User: The target is YheE from Bacillaceae: MITHFQQKEIDRSIPDGKWSISFFHNKKRCTGYYHKNGDITWVNAPEDHEEDIKAIVHDLMLYHVYEDHDPNH
The starting nanobody is: QVQLVESGGGLVQAGGSLRLSCAASGRTSSIRSMGWFRQAQGKEREFVATILSYTGITYYTNSVKGRFTISRDDATNTVYLQMNSLKPEDTAIYYCAADTSYALTPPSDESKYDYWGQGTQVTVSS
How does it sit?

Model: The structures and outcomes here are all computed, never measured. Numbering runs sequentially along each chain. The binder's CDR2 lies against the target helix bearing D59, L62 and Y63. In CDR3, Y102 rests on target G38, K54 and H58, while L104 nestles among W19, Y34, K36, M61 and L62. The framework reaches the target's tail.

User: Does changing the binder with D99→Q + L104→E compromise binding?

Model: Yes, severely, the predictions say, and no reliable pose emerges. D99 only grazes target H58, but L104 fills a largely hydrophobic pocket. Burying a charge there is the likelier problem, though neither change is tested alone.

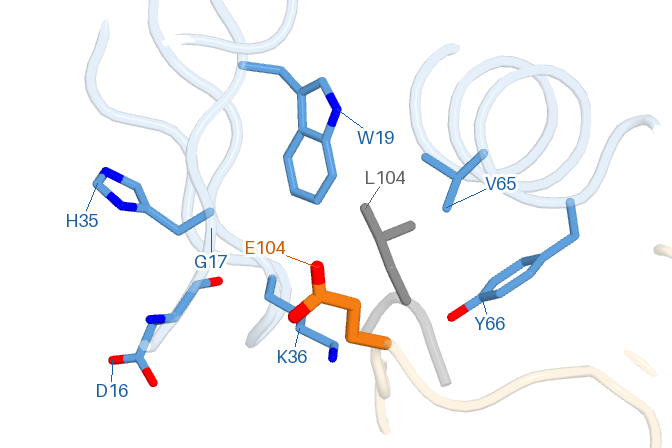
L104→E laid onto the earlier pose near target W19, K36 and Y66, with the old side chain gray, the new orange and target residues blue. Each close-up shows one of several predicted models, with close polar atoms joined by dashes; a bond that most other predictions lack is treated as absent in the text.

User: Is binding impaired by S33→Y + L104→I?

Model: No, predicted binding is preserved. Isoleucine occupies the same pocket and also packs against target V65 and Y66, though the backbone hydrogen bond to Y66 goes. Y33 reaches target H58 and L62, which serine does not. With no net gain, the baseline stays.

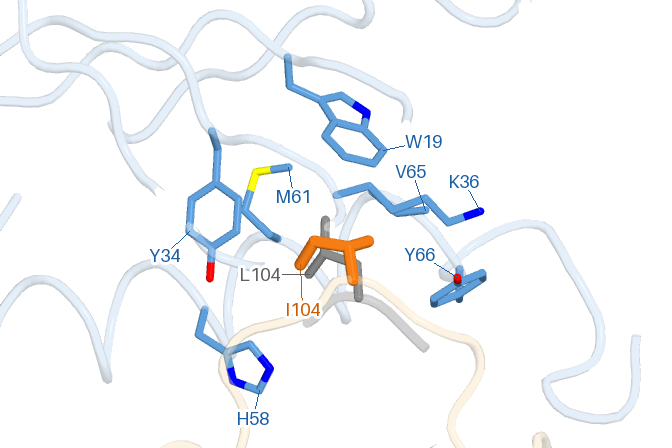
L104→I among target W19, Y34, M61 and V65.

User: Would L52→A hurt how this binder sticks?

Model: Yes, it's predicted to hurt. Leucine lies against target D59 and L62, whereas alanine only brushes D59. That lost packing seems to matter in this baseline.

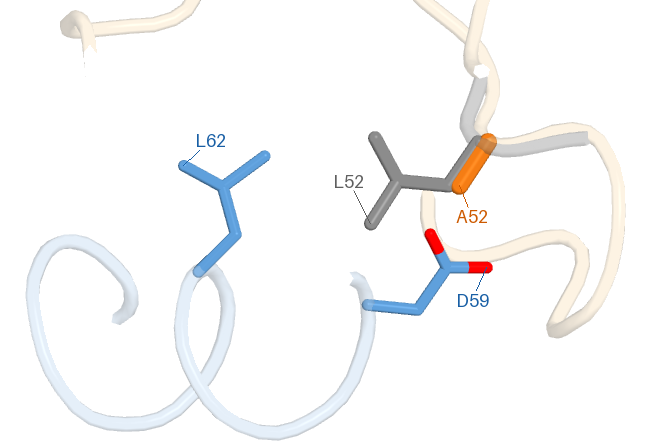
L52→A beside target D59 and L62.

User: Does Y102→S + K112→R compromise binding?

Model: Yes, predicted binding falls, and the pose becomes uncertain. Serine gives up the ring lying on target G38, K54 and H58, while K112 only skims H58 and L62. Either change could contribute.

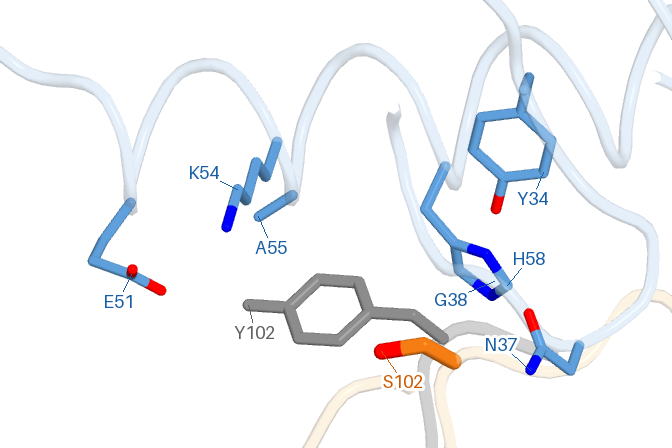
Y102→S near target G38, K54 and H58.

User: Is binding impaired by Y54→W + L104→F?

Model: Yes, it's computed to be impaired, with no dependable pose. Y54 rests on target I56, and L104 sits in its pocket. Both replacements are bulkier, so crowding is plausible at either site.

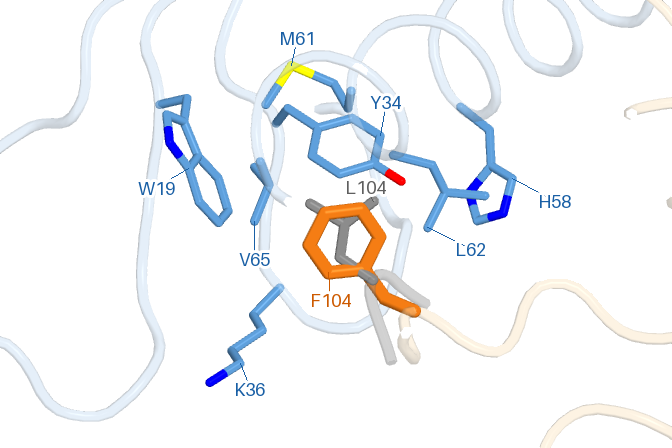
L104→F near target W19, Y34 and M61.

User: Would Y102→F hurt?

Model: No, the prediction shows no real effect, so the baseline stands. Phenylalanine keeps the packing and the backbone hydrogen bond to target Y34, and adds contact with A55. The hydroxyl appears dispensable.

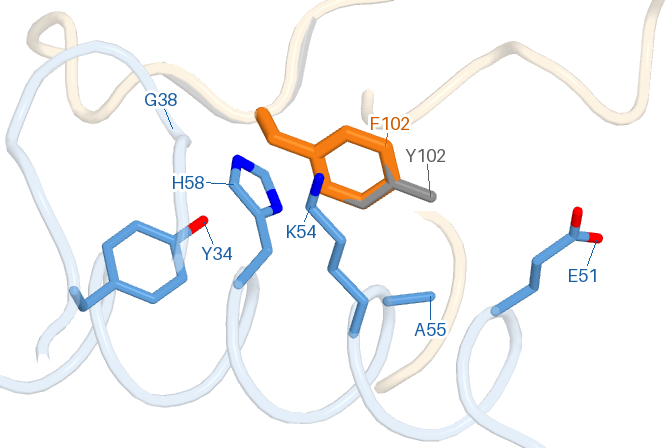
Y102→F against target G38, K54, A55 and H58.

User: Does Y59→I + Y102→S compromise binding?

Model: No, it matches the baseline in prediction, without replacing it. The pose shifts, and position 59 moves from target P71 to Y63 and Y66. S102 trades ring packing for hydrogen bonds with target N37 and H58. The new arrangement may offset the missing ring.

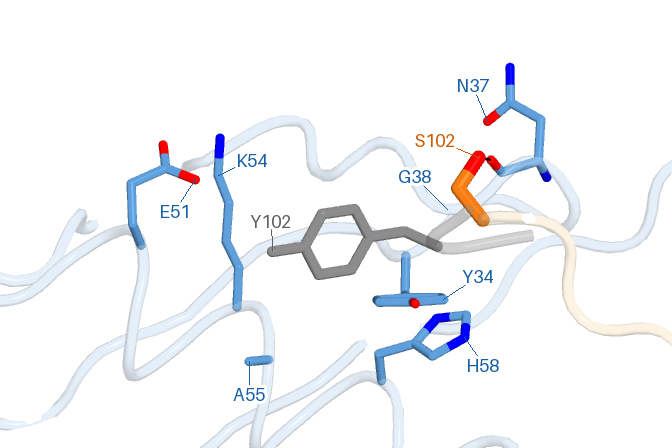
Y102→S beside target N37, G38 and H58.

User: Is binding impaired by Y102→I + P106→V?

Model: Yes, the modelling says so, and it finds no trustworthy pose. The pair removes both the flat ring over target G38 and the rigid proline against target Y66, so the cause is unresolved.

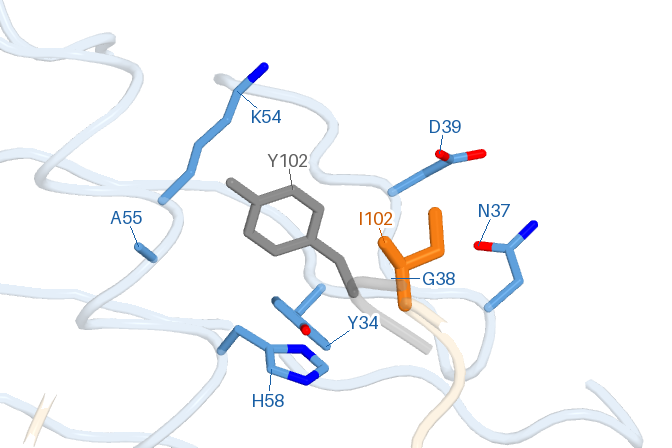
Y102→I near target G38, K54 and H58.

User: Would Y102→Q hurt?

Model: Yes, it's expected to. Glutamine makes only glancing contact with target Y34, N37, G38 and H58, and the backbone bond to Y34 is lost. A flexible polar chain seems a poor substitute for the ring.

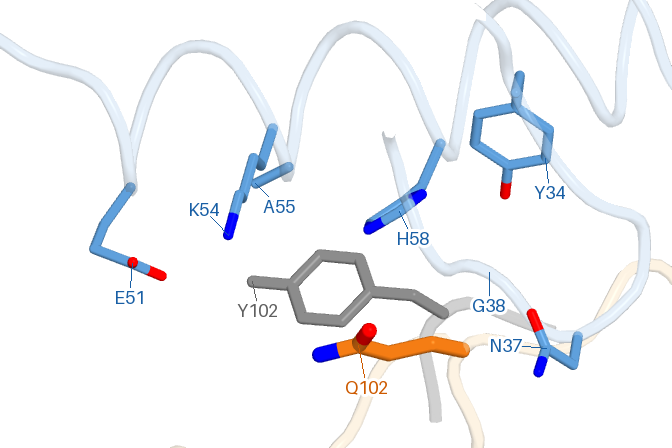
Y102→Q near target Y34, N37, G38 and H58.

User: Does Y102→Q + T105→I compromise binding?

Model: Yes, predicted binding is below the baseline. Q102 makes backbone hydrogen bonds to target Y34 and H58 but lacks tyrosine's packing. Position 105 hardly meets target L62 and Y66 either way, and isoleucine brings no rescue.

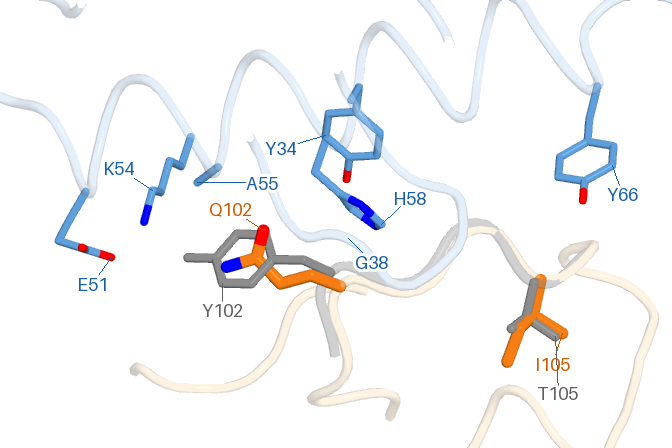
Y102→Q + T105→I with target Y34, H58 and Y66.

User: Is binding impaired by S33→N?

Model: Not at all; it's predicted to be enhanced, and this becomes the baseline. Neither residue steadily touches the target. However, binder P107 and K112 now pack against target L62, and K112 hydrogen-bonds to H58, suggesting an indirect effect on CDR3.

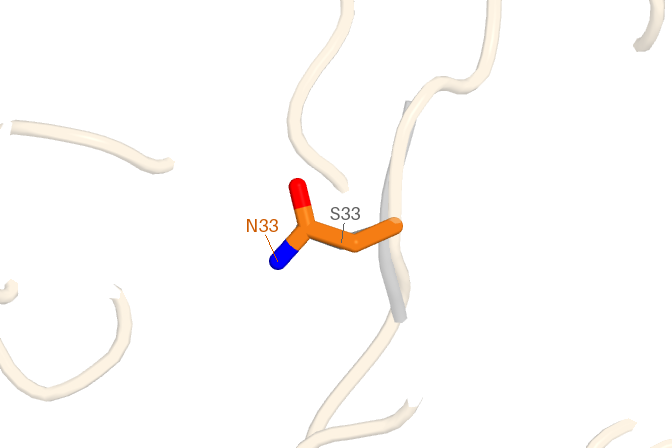
S33→N, with no target residue close enough to draw.

User: Would Y54→W + Y102→V hurt?

Model: Yes, the computed binding is weaker. Tryptophan spreads over target D52, A55 and I56, but valine keeps only G38 of tyrosine's packing partners, losing K54, A55 and H58. That shrinkage may be the cost, though the changes aren't separated.

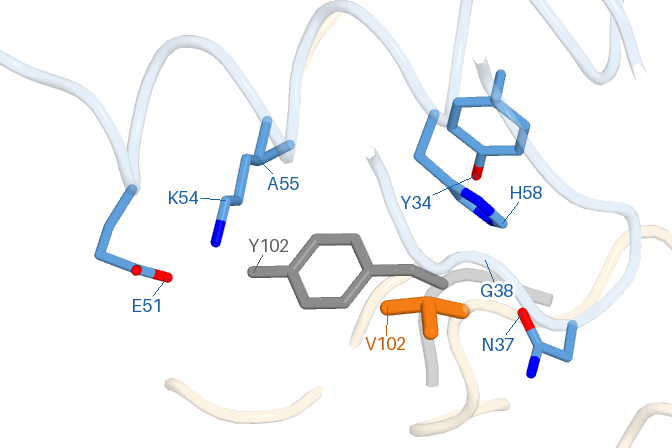
Y102→V near target G38, K54, A55 and H58.

User: Does L52→A compromise binding now that N33 is present?

Model: No, this time it's predicted to match the baseline, which stays. Alanine keeps target D59 but loses L62. Binder Y54 gives up its backbone bond to D59 and settles onto target D52 and A55, which may compensate.

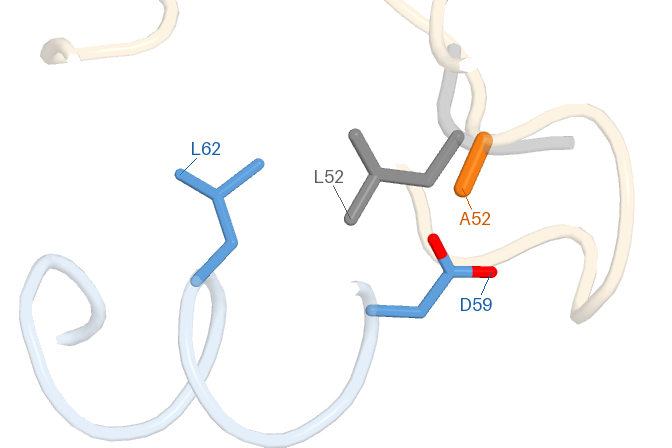
L52→A next to target D59 and L62.

User: Is binding impaired by L52→A + P106→R?

Model: Not at all; the prediction improves, and both changes join the baseline. A52 again touches only target D59. R106 keeps proline's packing on target Y66 and adds a backbone hydrogen bond to it. Binder R32 gains a salt bridge with target D59 and a hydrogen bond to A55's backbone. Since L52→A alone is neutral here, P106→R appears to tip the balance.

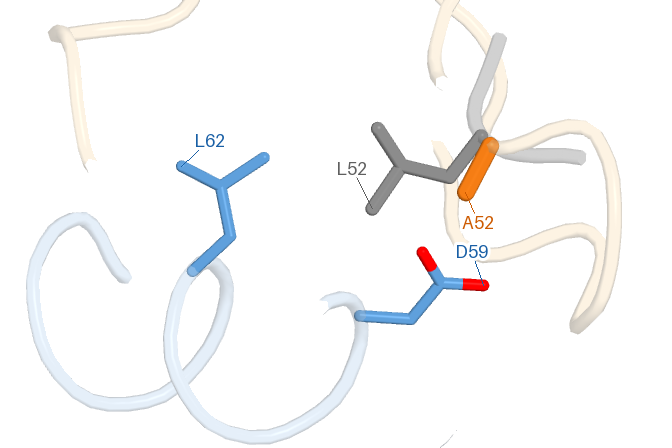
L52→A with target D59 and L62.

User: Would Y59→F + T105→I hurt?

Model: No, it should help, according to the predictions, and both are carried forward. Position 59 loses its hydrogen bond to the backbone of target Y63, but its packing extends from Y63 to L62 and Y66, a greasy patch suited to phenylalanine. I105 stays marginal, so F59 is the likelier contributor, though it isn't isolated.

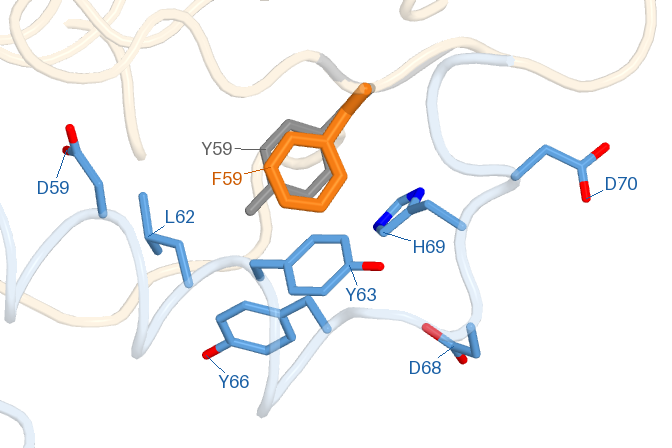
Y59→F against target L62, Y63 and Y66.

User: Does R32→K + I57→F compromise binding?

Model: Yes, predicted binding drops. R32 bridges to target D59 and hydrogen-bonds to A55 and H58, whereas lysine holds no steady contact. F57 adds target L60 to isoleucine's D59 and Y63. The loss of arginine's multi-pronged bonding probably outweighs that.

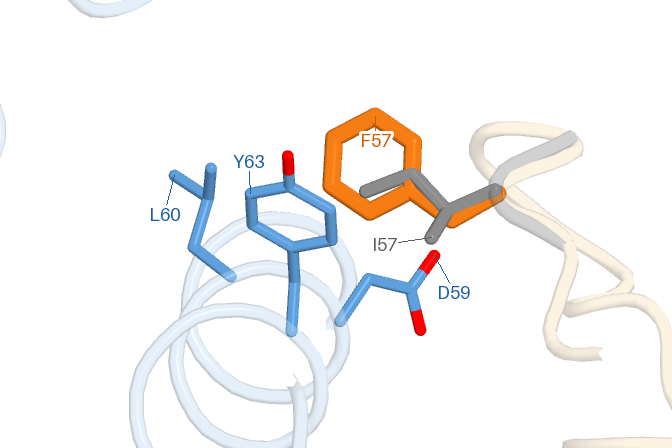
I57→F beside target D59, L60 and Y63.

User: Is binding impaired by I57→P + P107→V?

Model: Yes, heavily, in the prediction. P57 keeps target D59 but loses Y63, and binder R32 loses its hydrogen bonds to target A55 and H58. V107 adds target L62 to Y66. Proline may distort CDR2, while removing one may loosen CDR3.

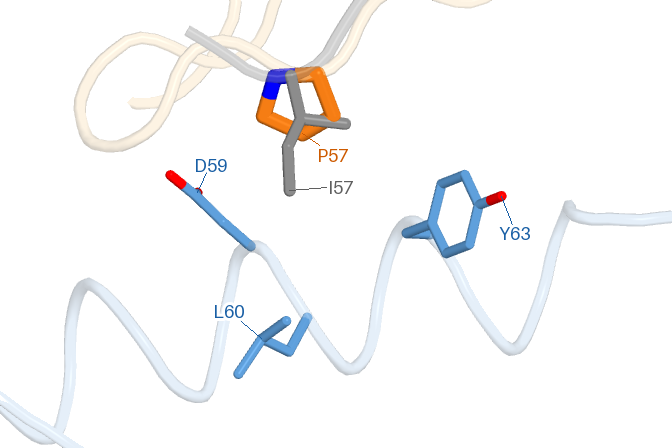
I57→P near target D59, L60 and Y63.

User: Would G56→K + I57→P hurt?

Model: Yes, it's predicted to hurt. Glycine has no steady target contact, and lysine merely grazes target D59. P57 again loses target Y63, and R32 loses the same bonds. The repetition points to proline, though it is never tested alone.

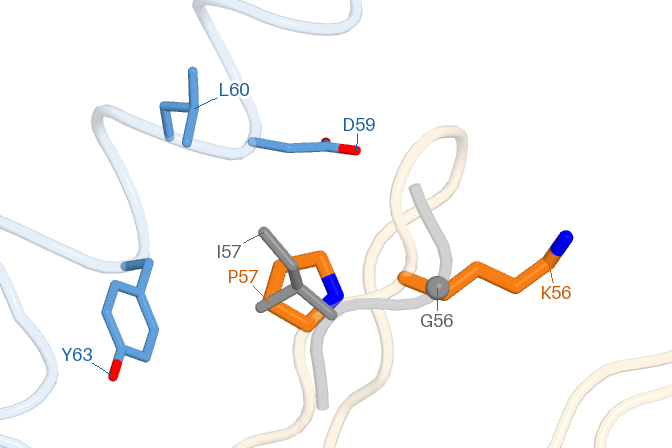
I57→P + G56→K near target D59, L60 and Y63.

User: Which design comes out best?

Model: The one carrying S33→N + L52→A + Y59→F + T105→I + P106→R, predicted to bind far better than the start, with a confident interface: QVQLVESGGGLVQAGGSLRLSCAASGRTSSIRNMGWFRQAQGKEREFVATIASYTGITFYTNSVKGRFTISRDDATNTVYLQMNSLKPEDTAIYYCAADTSYALIRPSDESKYDYWGQGTQVTVSS

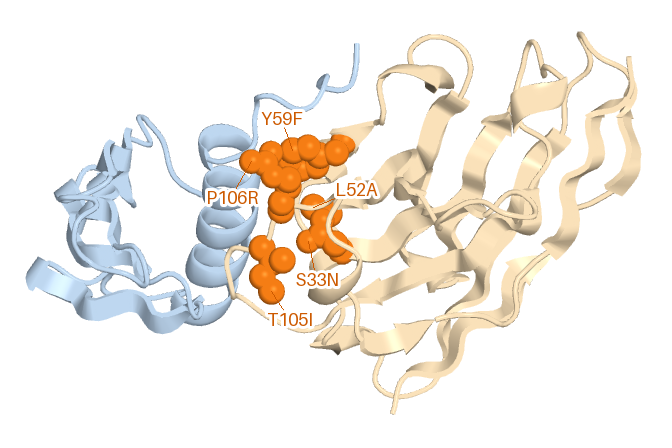
The final complex, target pale blue and binder pale orange, with changed side chains as orange spheres.

User: What does this target want from a binder?

Model: The predictions favor an aliphatic residue at binder 104, leucine or isoleucine, in the pocket of target W19, Y34, M61 and L62. They favor an aromatic ring at 102 over target G38, K54 and H58; serine holds up only alongside Y59→I, in a shifted pose.

Along the target helix, they favor R32 and T55 bonding to D59, Y54 resting on I56, and hydrophobic I57 and F59 covering Y63. R106 and P107 lie against target Y66. Asparagine at 33 appears to help indirectly, and with it present, position 52 can be small.

Avoid glutamine at 102. On evidence from paired changes, also be wary of charge or extra bulk at 104, branched aliphatic residues at 102, lysine at 32 and proline at 57.